Engineer: What is the target, and where is its site?

Analyst: It is a GntR-type helix-turn-helix domain-containing protein from Bacillaceae. The site combines a greasy helical patch, acidic residues and a basic loop. Every structure and binding outcome here is computed, and none is measured.

Engineer: The target sequence is: MEYPLKLKSIKRKTLSDMVVDEIITLLTTGKLKPGDKLPSELELVEMLNVSRSVLREALISLETLGVIERRTKEGTFISHKIGTRPYHLMLLLQRI

The starting antibody Fv, with heavy (HC) and light (LC) chains each numbered sequentially, is: VH: EVQLVESGGGLVKPGGSLKLSCTASGFTFRLFDMSWVRQTPEKRLEWVAFISSGGDETYYPDTVKGRFTISRDNAENTLYLQMSSLKSEDTAIYYCARLGMFSIVYWGLGTTLTVSS VL: DIQMTQSPSSLSASLGGRVTITCKASQDIRYRLAWYQHKPGKGPRLLIHYADNLQPGIPSRFSGSGSGRDYSFSISNLEPEDVATYYCLQVYNGLSFGAGTKLELK

Does HC T28→P, in CDR-H1, improve predicted complementarity?

Analyst: No, predicted binding is essentially unchanged. Threonine grazes target E43 and proline grazes target E46, so little seems at stake. The starting design remains the incumbent.

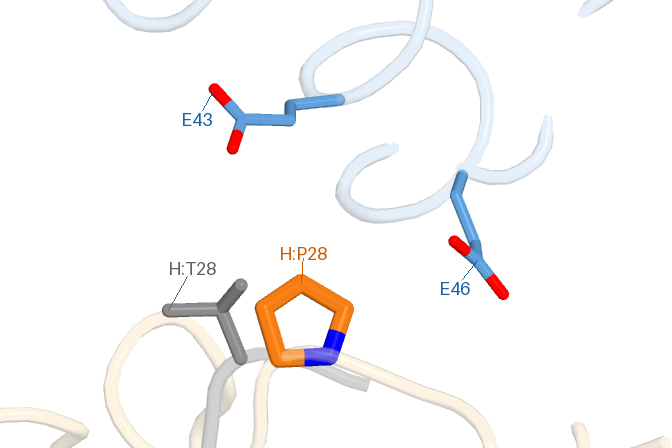
HC T28→P near target E43 and E46, with the old side chain gray, the new one orange and target residues blue. In every panel, a dashed line is a polar contact in that particular model; the description keeps to bonds found in a majority of the models.

Engineer: Would LC Y50→D with LC N53→W, in CDR-L2, be a gain or a loss?

Analyst: A large predicted loss. LC Y50 hydrogen-bonds to the target K13 backbone and rests against target L15 and M18, while LC N53 also meets L15. The mutant cannot be placed reliably. A short, charged aspartate plausibly suits that greasy surface poorly, but tryptophan's bulk may also matter.

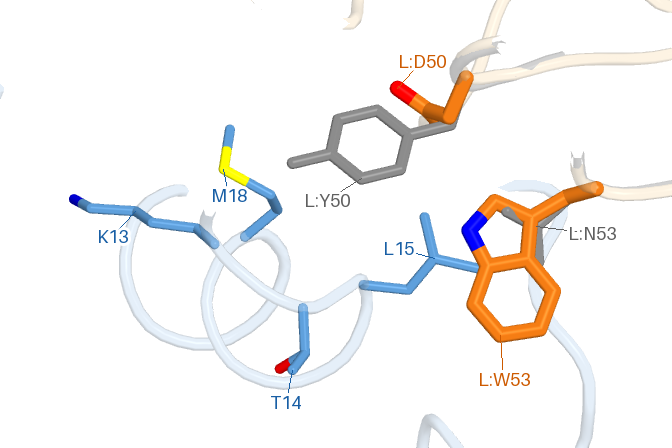
LC Y50→D and N53→W laid onto the earlier pose, with target K13, L15 and M18.

Engineer: How do HC M101→S and HC F102→L, in CDR-H3, affect the favourability of binding?

Analyst: It goes down in the prediction. HC M101 nestles against target M18, V19 and L48, and HC F102 against target L15 and M18. Both replacements remove hydrophobic bulk, but the mutant's placement is uncertain and neither can be singled out.

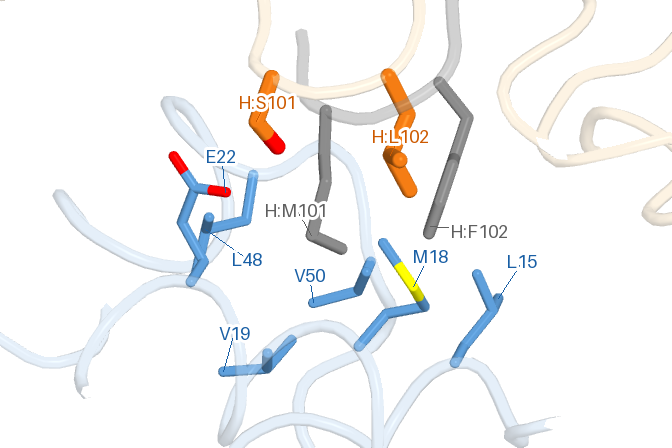
HC M101→S and F102→L with target L15, M18, V19 and L48.

Engineer: If HC M101→S were paired with LC R30→H, would binding suffer?

Analyst: Yes, it is expected to suffer, and again no dependable pose emerges. LC R30, in CDR-L1, only skims target I10 and K11. Serine is common to both mutants, which suggests that methionine's nonpolar reach is missed.

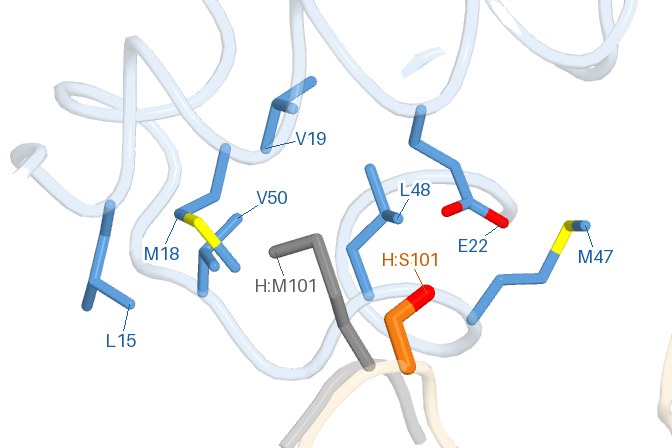
HC M101→S with target M18, V19 and L48.

Engineer: Give a verdict on HC R98→K with HC G100→T: tighter, looser or the same?

Analyst: Looser, as modelled. In CDR-H3, the arginine brushes target E46 and the glycine brushes target M47. Such faint contacts don't explain the drop, and the mutant's pose is unresolved. Replacing glycine might strain the loop.

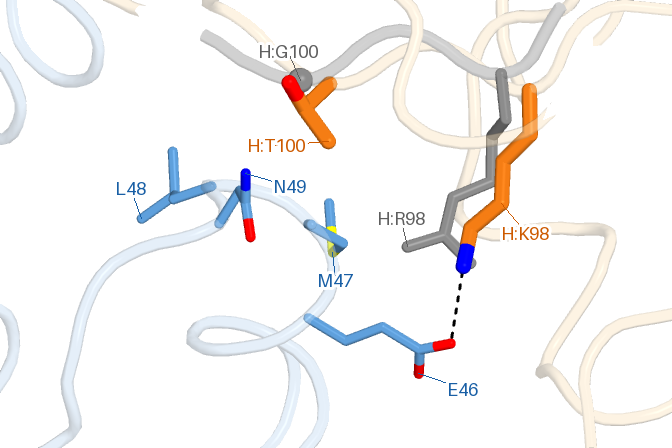
HC R98→K and G100→T with target E46 and M47.

Engineer: Can HC M101→T alone out-bind the incumbent?

Analyst: No, it is predicted to fall far short, with no trustworthy pose. This isolates the position. Short, branched and polar, threonine probably cannot span target M18, V19 and L48 as methionine does.

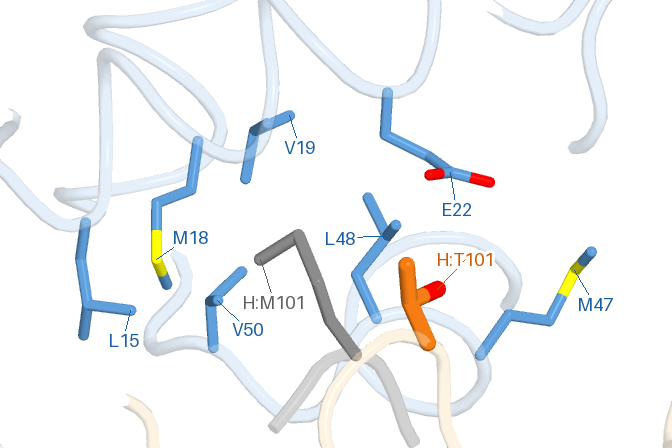
HC M101→T with target M18, V19 and L48.

Engineer: Does LC Y31→D, in CDR-L1, improve the fit?

Analyst: No, predicted binding worsens. The tyrosine lies against target R12. Aspartate could in principle pair with that arginine, but the mutant finds no convincing placement. A broad ring seems more useful here than an opposite charge.

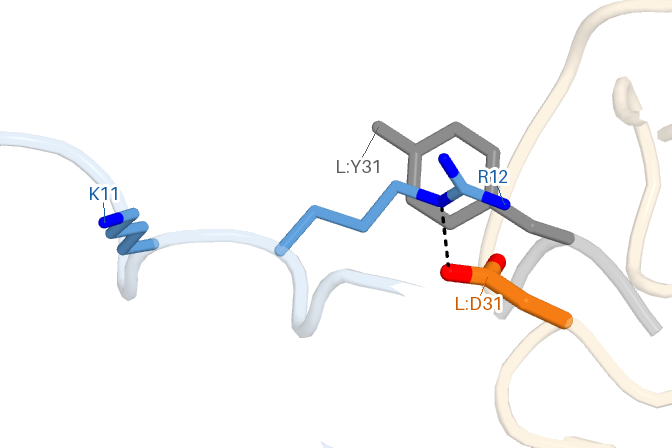
LC Y31→D with target K11 and R12.

Engineer: Would HC F32→N with LC Y31→W be a gain or a loss?

Analyst: A predicted gain, and this mutant becomes the incumbent. In CDR-H1, phenylalanine meets target E46 and M47, whereas asparagine keeps only M47, and the HC T28 backbone gains a hydrogen bond to E46. Tryptophan retains the contact with target R12 and offers a wider ring. Either replacement could be responsible.

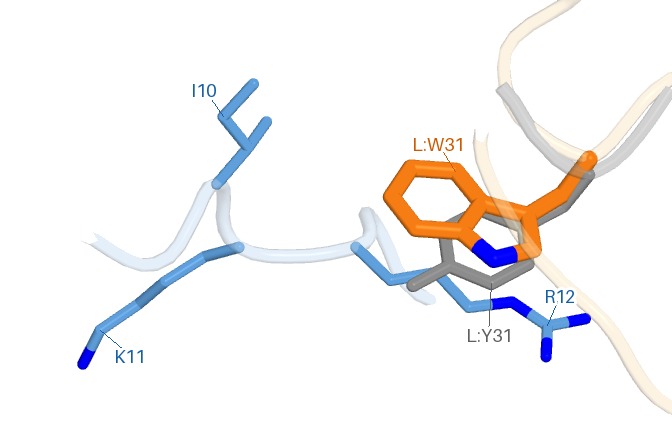
LC Y31→W with target I10, K11 and R12.

Engineer: What do HC F27→M and HC N32→G do to the favourability of binding?

Analyst: It is about unaffected in the prediction, so the incumbent stays. Either residue at HC 27 just skims target E46, and glycine gives up the target M47 contact. HC R98 trades its hydrogen bond to the E46 backbone for a salt bridge with that residue, and HC R30 forms one with target E43. These changes may offset each other.

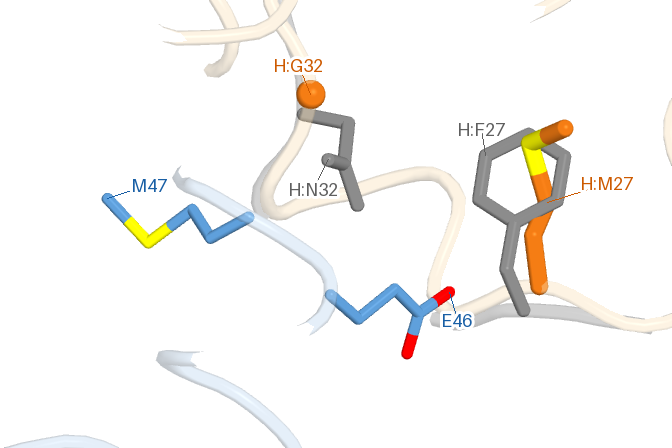
HC F27→M and N32→G with target E46 and M47.

Engineer: Would binding suffer with HC T28→V and HC S103→W?

Analyst: Yes, modelled binding suffers. Valine keeps the backbone hydrogen bond to target E46. In CDR-H3, serine grazes target N49, whereas tryptophan reaches target L15, which HC F102 and LC N53 both lose. The large ring may displace them, and gains elsewhere, including an HC R30 salt bridge to target E43, apparently don't compensate.

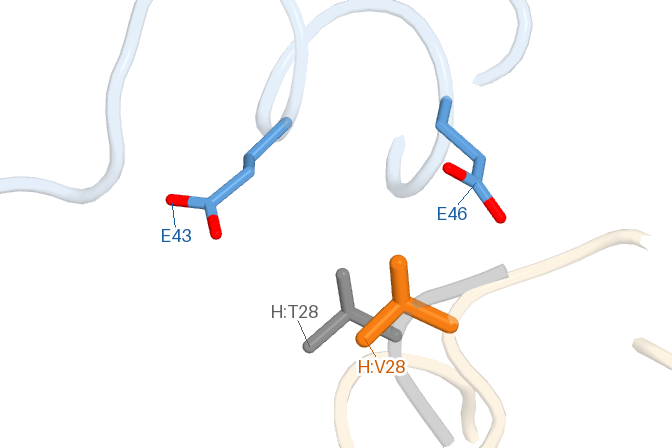
HC T28→V with target E43 and E46.

Engineer: Is HC V105→N, in CDR-H3, tighter, looser or the same?

Analyst: Looser, by prediction. Both side chains sit against target N49, so the contacts offer no clear explanation. Asparagine may pay for shedding water without earning a hydrogen bond.

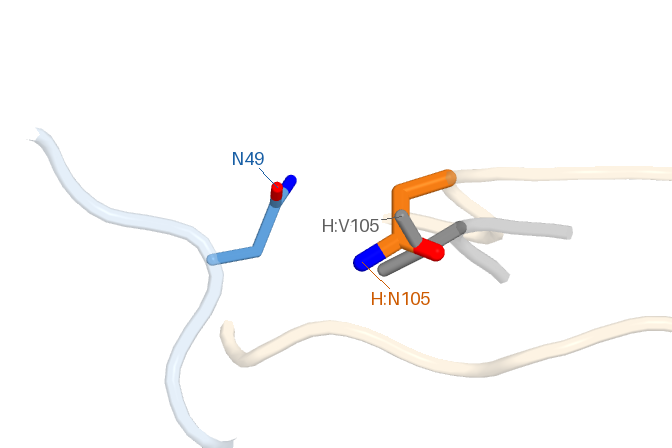
HC V105→N with target N49.

Engineer: Can HC M101→Y with HC V105→H beat the incumbent?

Analyst: No, it is expected to fall far short, and its pose is undetermined. The incumbent's HC M101 has its hydrophobic contacts plus a backbone-to-backbone hydrogen bond with target L48, and HC V105 meets target N49. Rigid rings may fit these spaces badly, though their effects can't be separated.

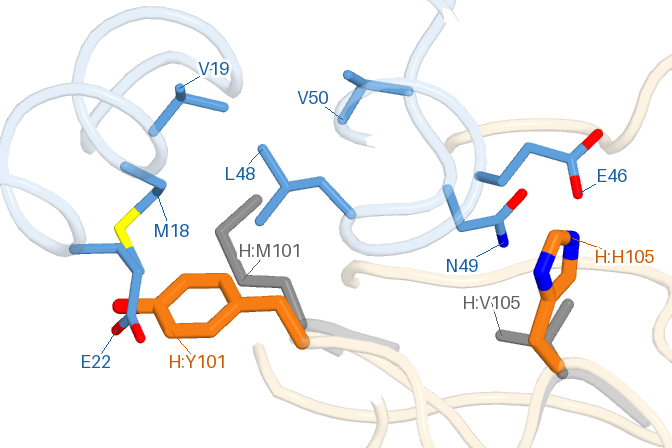
HC M101→Y and V105→H with target M18, V19, L48 and N49.

Engineer: Do HC L99→I and LC N53→L improve complementarity?

Analyst: No, computed binding worsens. HC 99 still only brushes target M47, and LC 53 still meets target L15. However, HC M101 gains contact with target E22 and loses its backbone bond to target L48. A shift in CDR-H3 may outweigh any benefit of a greasier partner for L15.

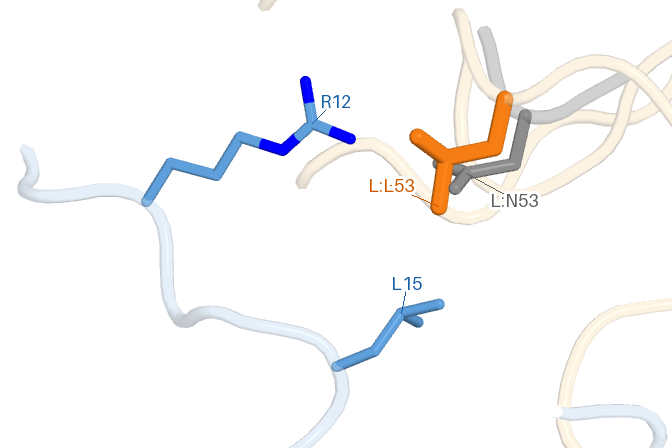
LC N53→L with target R12 and L15.

Engineer: Would HC S53→K with LC W31→Y be a gain or a loss?

Analyst: A predicted loss. In CDR-H2, lysine reaches target M47 where serine has no lasting contact, and HC N32 gains a hydrogen bond to target E46. Tyrosine still lies against target R12. The result fits a preference for the larger tryptophan, but charge beside M47 could also be costly.

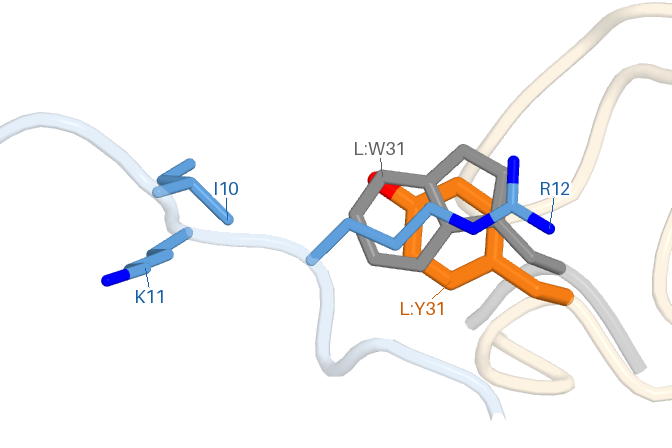
LC W31→Y with target I10, K11 and R12.

Engineer: How does HC F102→L alone affect the favourability of binding?

Analyst: It goes up in the prediction, making this the incumbent. Leucine keeps target M18 and releases target L15, while LC R32 settles against M18 and LC Y50 against target K13. The smaller hydrophobe may let the LC sit closer. This also points to serine as the likely problem in the earlier pairing with HC M101→S.

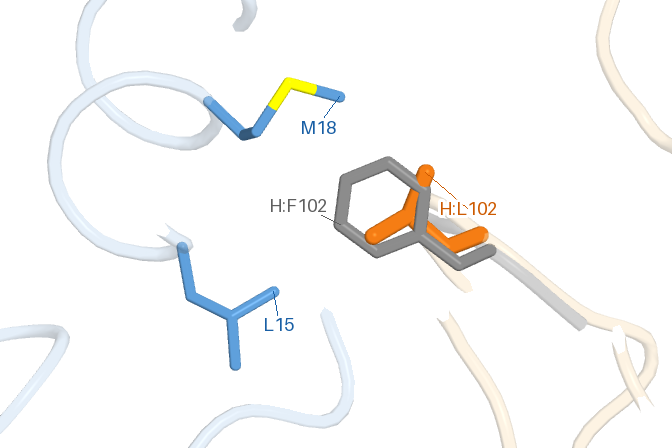
HC F102→L with target L15 and M18.

Engineer: If LC A51→I were made in CDR-L2, would binding suffer?

Analyst: No, it is expected to hold steady. Isoleucine leans on target R12, which alanine only grazes, but the added contact brings no clear benefit and isn't kept.

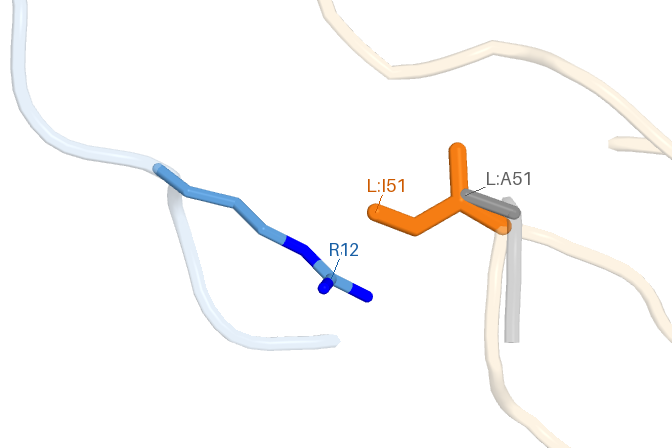
LC A51→I with target R12.

Engineer: What is the verdict on HC M101→Q?

Analyst: Looser, as modelled. Glutamine keeps target M18 and L48 and hydrogen-bonds to the M18 backbone, but loses target V19 and the backbone bond to L48. Similar length seems insufficient when the tip is polar.

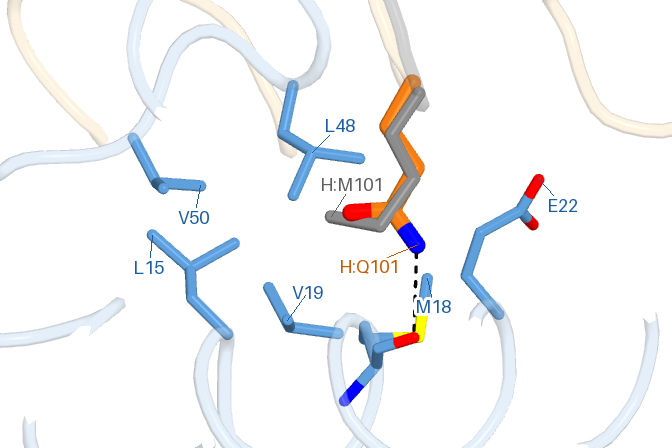
HC M101→Q with target M18, V19 and L48.

Engineer: Which design is best overall?

Analyst: The one carrying HC F32→N, HC F102→L and LC Y31→W. It is predicted to bind far better than the start, with moderate confidence in its interface. Its sequence is: VH: EVQLVESGGGLVKPGGSLKLSCTASGFTFRLNDMSWVRQTPEKRLEWVAFISSGGDETYYPDTVKGRFTISRDNAENTLYLQMSSLKSEDTAIYYCARLGMLSIVYWGLGTTLTVSS VL: DIQMTQSPSSLSASLGGRVTITCKASQDIRWRLAWYQHKPGKGPRLLIHYADNLQPGIPSRFSGSGSGRDYSFSISNLEPEDVATYYCLQVYNGLSFGAGTKLELK

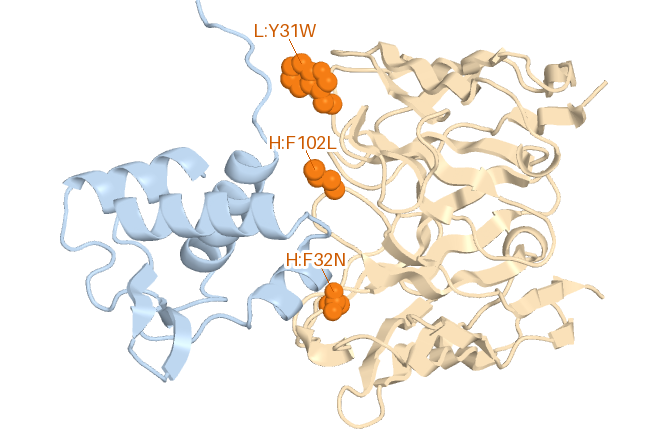
The final complex, with the target pale blue, the binder pale orange and side chains that differ from the start as orange spheres.

Engineer: What does this target want from a binder?

Analyst: The predictions favour flexible, nonpolar methionine at HC 101 against target M18, V19 and L48, with its backbone bonded to L48. Beside it they prefer leucine to phenylalanine at HC 102, and valine to asparagine at HC 105. They favour a ring at LC 31, possibly tryptophan above tyrosine, against target R12, and keeping LC Y50 across target K13, L15 and M18.

Around that core, the modelled interface has HC L31 and N32 against target M47, and hydrogen bonds from HC T28 and R98 to target E46 and from LC Q55 to target N49. Salt bridges join HC E57 to target K31 and LC D52 to target R12, though neither is tested directly.

The predictions discourage polar replacements at HC 101 and aspartate at LC 31. Less certainly, because they come in pairs, they disfavour aspartate at LC 50 and new bulky rings in CDR-H3. An extra contact alone is no promise of better predicted binding.